Variants of a 63-residue minibinder against a Mycolicibacterium helix-turn-helix protein

A valine lies at the heart of the site on this target, a helix-turn-helix domain-containing protein from Mycolicibacterium. It belongs to a helical, largely nonpolar surface with charged residues along its edge. Every structure and binding effect described here comes from computation, and none has been measured.

Target sequence: MYYRKRPRQSAVDTALFAERLNNLFATIHPPARGPYRNSEVTQALARRGHVLSDPYLSQLRRGIRTRPSPQTVQQLAEFFGVRTEYLDGRDSRYTRALDGELDWLRLARDESVREVTTALLALPSGVREDLLESTGSLANRGEPAVNHPRGIRLDVVSIDA

Starting binder: QSHDARFYARQYSNFAILLGGAEAAYRKEPSPELERLIRFTEKILRHFAALYDEAVEEEKRRQ

That valine is target V116, and the starting binder covers it with F15 from helix 1 and with F40 and I44 from helix 2. Near the start of helix 1, binder F7 lies against target D103, R106 and L107. At the border, binder D4, R6 and K43 form salt bridges with target R106, E19 and E115, respectively. Substitutions always refer to the binder, and each variant is compared with the working design, the best one so far.

Variant 1. H3D/F7K/G21I gives a large predicted loss. In the working design, H3 hydrogen-bonds to target E19 and D103, F7 rests on D103, R106 and L107, and G21 grazes L131. The variant has no reliable pose. An aspartate between acidic residues, a lysine in place of a ring and added bulk at position 21 are all plausible causes.

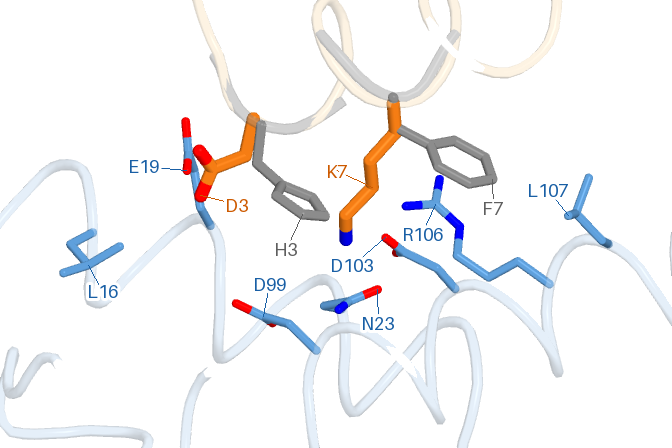
H3D and F7K overlaid on the earlier pose near target E19, D103, R106 and L107, with old side chains gray, new ones orange and target residues blue. Dashes in these pictures mark polar contacts in a single prediction; the text follows the consensus of the predictions, so the two can differ.

Variant 2. With A22V/L34F/E42Y, predicted binding is much weaker. L34 normally meets target L123, A22 just reaches L131, and E42 has no lasting contact. No convincing complex emerges, so crowding of the target leucines by the larger side chains is only a guess.

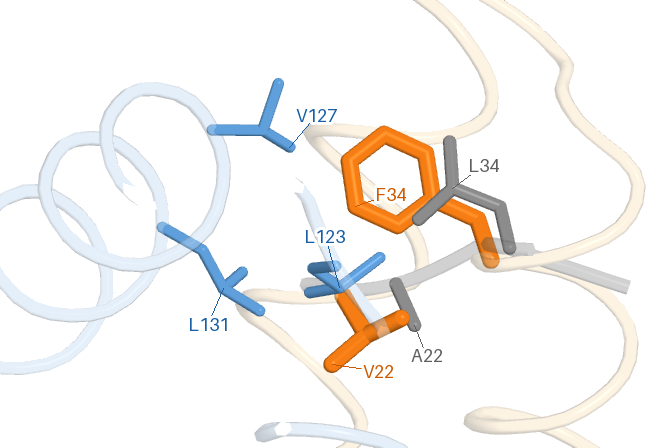
L34F and A22V near target L123, V127 and L131.

Variant 3. F15G/I17L/E42Q is expected to be a far weaker binder. F15 had covered target V116 and I17 had touched T135, but the variant cannot be placed with confidence. Glycine removes the ring and favors helices poorly, which makes F15G the natural suspect.

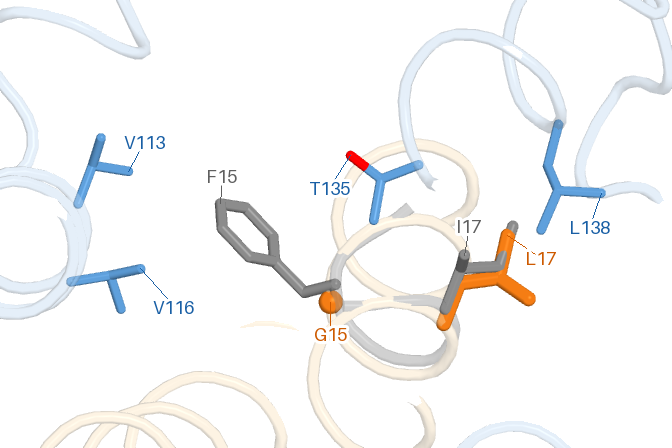
I17L and F15G overlaid on the earlier pose, with target V113, V116, T135 and L138.

Variant 4. F7I/S13A/A49I brings a predicted loss, and its pose is uncertain. Of these positions, only F7 has steady target contacts. Isoleucine stays hydrophobic but may lack the flat face needed to span target D103, R106 and L107.

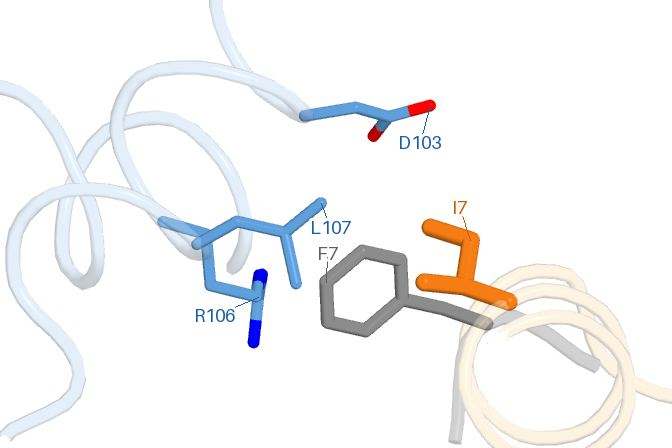
F7I beside target D103, R106 and L107.

Variant 5. Predicted binding is far weaker for F15L/E33L. The substitutions alter the binder's contacts with target V116 and A122, and no dependable pose remains. Leucine may fill the space over V116 less well than phenylalanine, though E33L could contribute too.

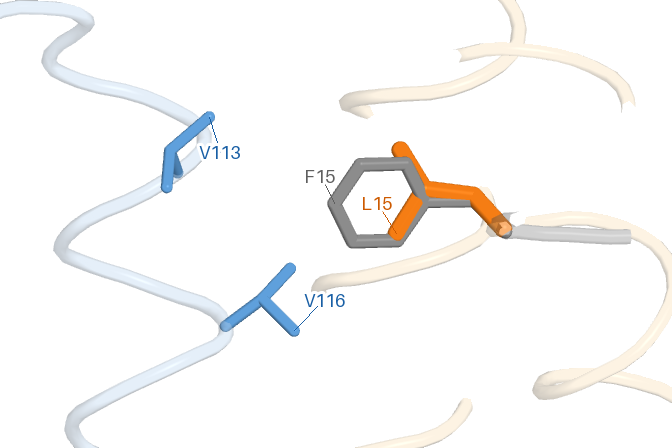
F15L overlaid on the earlier pose, next to target V113 and V116.

Variant 6. N14H/A22V is expected to be a weaker binder. N14 has no steady partner and A22 only brushes target L131, so the old contacts explain little, and the new pose is unreliable. A22V also appears in variant 2, and the branched valine may suit this helical position poorly.

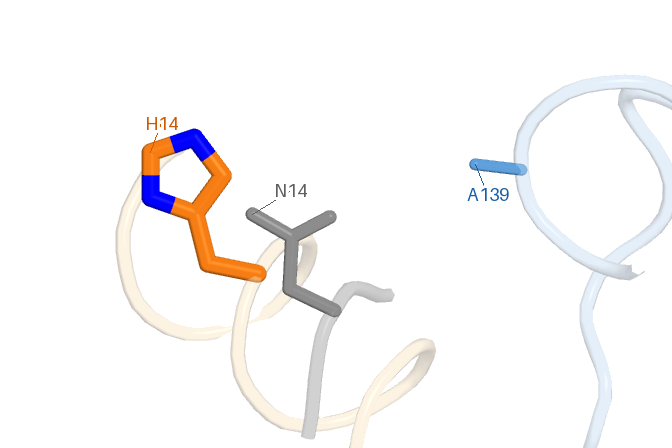
N14H near target A139.

Variant 7. I17L/H47R yields a predicted gain. Position 17 moves from target T135 to L138 and A139. H47 had hydrogen-bonded to target D110 and leaned on S112, whereas R47 forms a salt bridge with D110, as suits a long, positively charged side chain. The pose shifts, bringing binder L34 against target V127 and binder F48 against L107. Neither substitution is tested alone, but the result suggests I17L is not what harms variant 3. Both enter the working design.

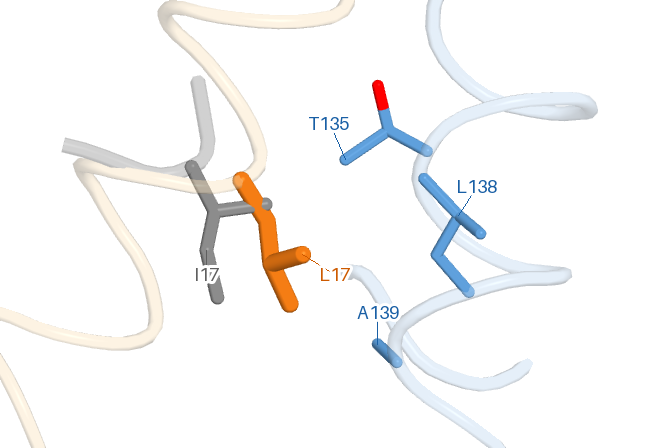
I17L with target T135, L138 and A139.

Variant 8. For F15L/L18S/F40K, the predicted loss is large. In the working design, F15 contacts target V113, V116 and I152, F40 covers E115, V116 and A119, and L18 lightly touches V116, L131 and T135. The variant finds no trustworthy pose. Shrinking one hydrophobic residue while making its neighbors polar probably undermines the nonpolar center.

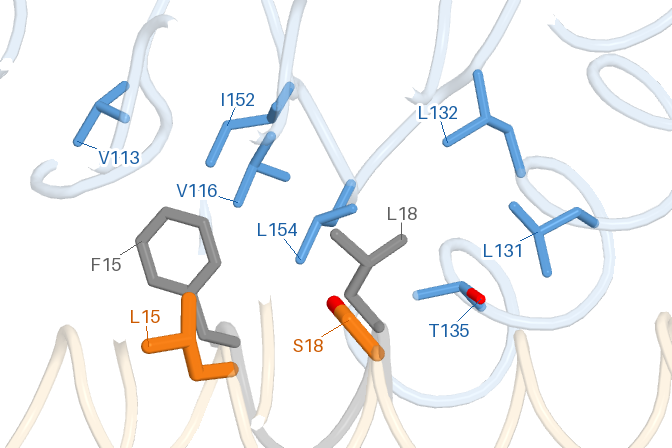
L18S and F15L overlaid on the earlier pose, among target V113, V116, L131, T135 and I152.

Variant 9. H3K/F7K makes predicted binding much weaker. It replaces the histidine bonded to target D103 and the ring lying across D103, R106 and L107, leaving no credible pose. Lysines might seem a good match for the nearby acids, but they also approach R106 and are probably poor cover for L107.

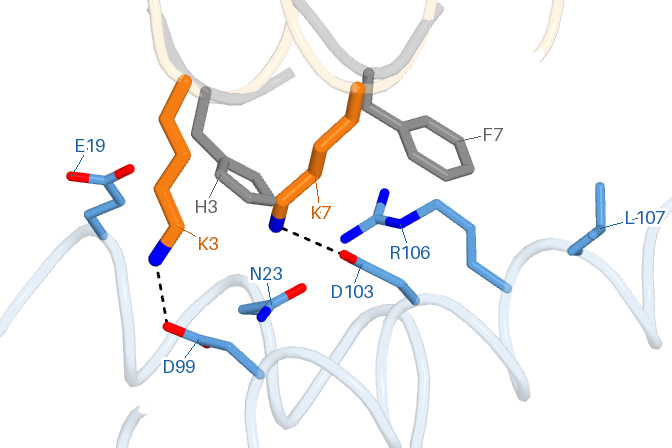
H3K and F7K near target E19, D103, R106 and L107.

Variant 10. F7Y/E33Q/L37I is expected to be a much weaker binder, with no well-defined pose. L37 had rested on target A119 and L120, while E33 only skimmed A122 and L123. The extra hydroxyl at position 7 or the altered branching at 37 may disturb a close fit, though the contacts cannot say which.

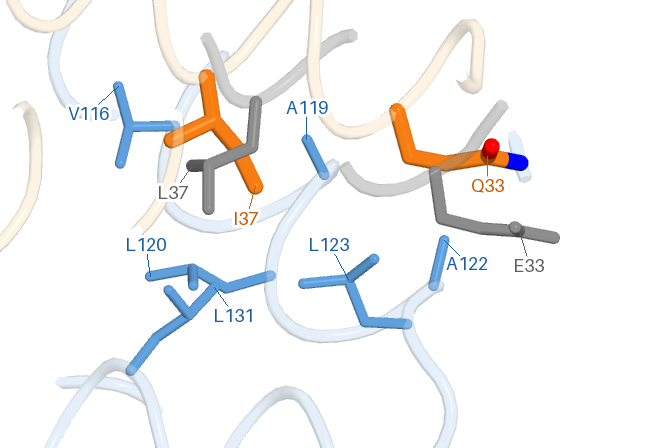
L37I and E33Q beside target A119, L120, A122 and L123.

Variant 11. A large predicted loss follows F7H/R10L/I44Q, and the pose is again unresolved. R10 has no steady contact at this stage. F7 covers target L107, and I44 sits on S112, V113 and V116, so making both more polar plausibly costs hydrophobic packing.

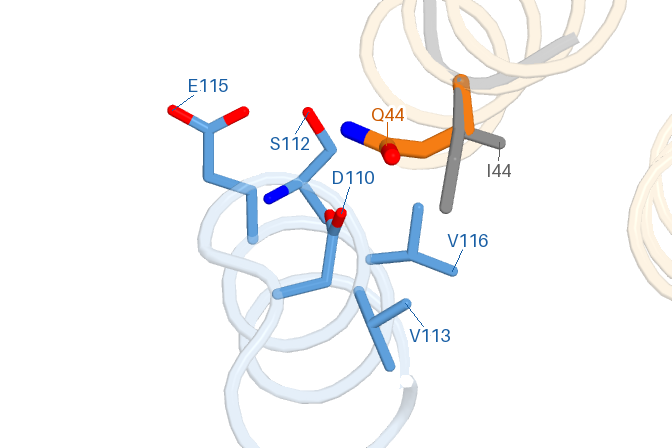
I44Q overlaid on the earlier pose, with target S112, V113 and V116.

Variant 12. With S13R/G20R/F40L, predicted binding is stronger. Positions 13 and 20, previously without steady partners, now reach the target's C-terminal stretch. R13 lies against L154 and hydrogen-bonds to the backbone of D155, while R20 forms a salt bridge with E143. L40 keeps target E115 but gives up V116 and A119. Binder H3 trades its bond to D103 for contact with N22, binder Q11 bonds to D103 instead, and binder L17 leaves L138. The arginines' reach may outweigh the smaller footprint at position 40. All three substitutions are carried forward.

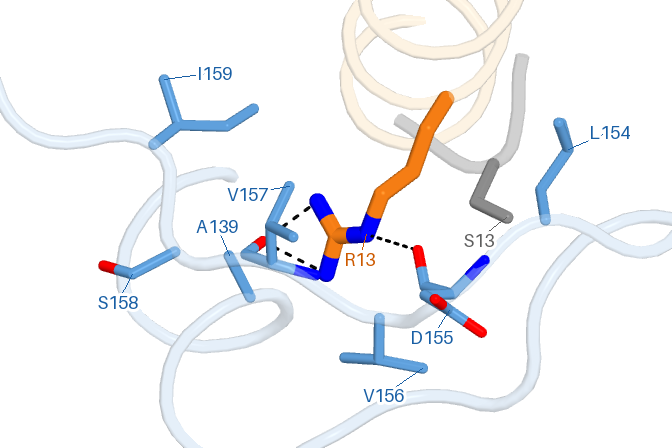
S13R near target L154, D155 and V156.

Variant 13. Q1M/G21A/T41V leaves predicted binding about the same. M1 grazes target S158, and A21 adds a light touch on S134. V41 settles onto target V116, but binder F15 loses its contact there, so the changes may cancel. The working design is unchanged.

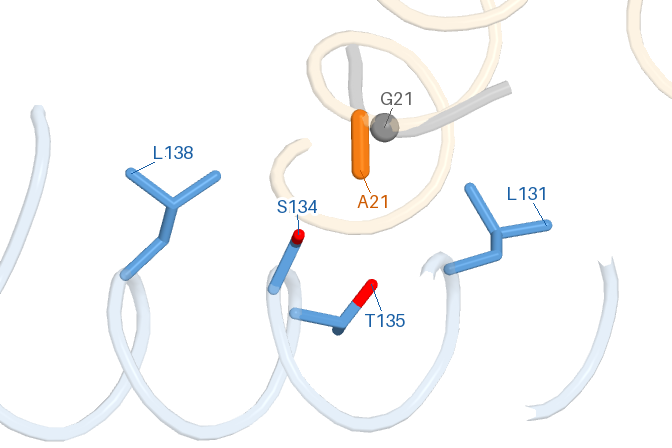
G21A facing target L131, S134, T135 and L138.

Variant 14. Q11Y/R13L/A49M results in a predicted loss. Y11 retains the hydrogen bond to target D103 and the packing on L107. L13 cannot make arginine's bond to the D155 backbone and only brushes V146 and L154. Position 49 exchanges its backbone bond to target H148 for packing on P149. Binder Y12 and Y52 gain contacts in that region, but binder R10 loses a salt bridge with D103, and binder F48 leaves V113. The added packing apparently fails to repay what is lost.

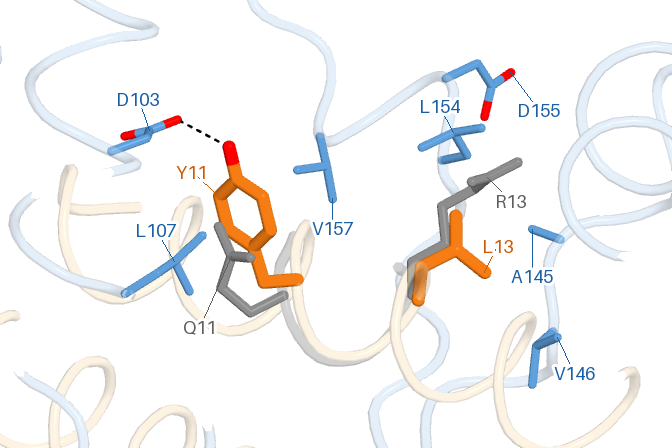
R13L and Q11Y with target D103, L107, V146, L154 and D155.

Variant 15. G21A/I44V/D53T is expected to be a stronger binder. A21 lightly touches target L131, S134 and T135. V44 stays on S112 and V113 but no longer reaches V116, and T53 gives up aspartate's salt bridge with target R150. The pose shifts, pressing binder R47 and F48 against D110 and drawing binder L17 off A139. The substituted residues' own contacts do not explain the gain, although the smaller valine may let helix 2 sit closer. This becomes the working design.

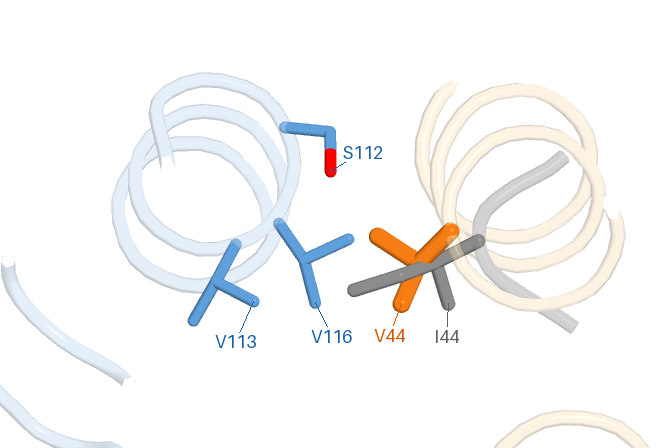
I44V against target S112, V113 and V116.

Variant 16. Predicted binding is weaker for H3E/D4E/N14R. H3 had touched target N22 and N23 and hydrogen-bonded to N23. E3 instead lies against target E19 and pairs with R106, which E4 also binds, as D4 did. R14 only grazes D103, W104, L107 and L154. Losing the asparagine contacts and setting an acid beside E19 may cost more than the extra salt bridge returns.

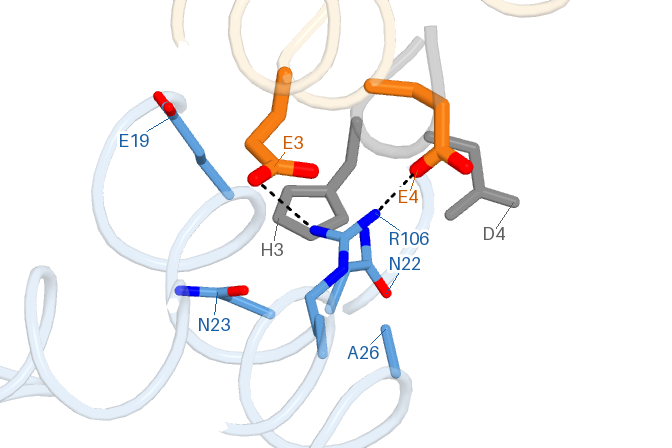
H3E and D4E near target E19, N22, N23 and R106.

Variant 15 is the best design overall. It carries S13R/I17L/G20R/G21A/F40L/I44V/H47R/D53T, its modelled interface is confident, and its predicted binding is much stronger than that of the starting binder.

Final binder: QSHDARFYARQYRNFALLLRAAEAAYRKEPSPELERLIRLTEKVLRRFAALYTEAVEEEKRRQ

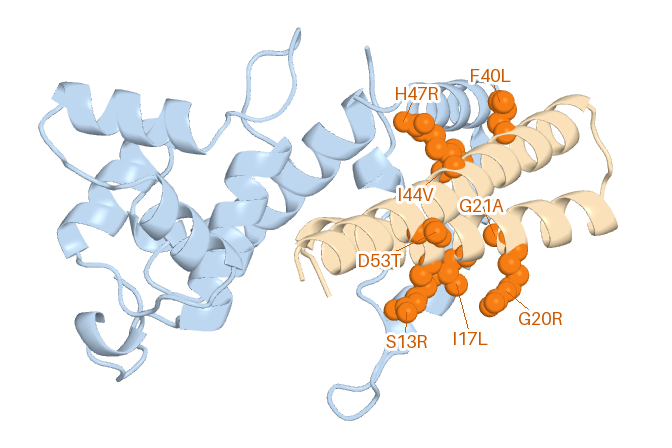
The final complex, with the target pale blue, the binder pale orange and side chains that differ from the start as orange spheres.

The predictions favor a hydrophobic center on the binder: F7 over target D103, R106 and L107, F15 on V113 and V116, and F48 on L107, D110 and V113. Binder leucines at 17, 18, 34 and 37 extend this face across target L138, L120, L123 and A119. Smaller nonpolar residues are accepted at 40 and 44, and alanine fits at 21.

Around the border, they favor complementary polar groups: binder D4 with target R106, R10 with D103, K43 with E115, R47 with D110, and H3 with N23. Arginines at binder positions 13 and 20 accompany a predicted gain, but their contacts are not steady features of the final model.

Every variant that replaces binder F7 or F15 shows a predicted loss, even with similar side chains. So do those that replace H3, put polar residues at 18, 40 or 44, or add branched bulk at 21 or 22. The predictions argue for avoiding these changes, with the caution that each is seen only alongside other substitutions.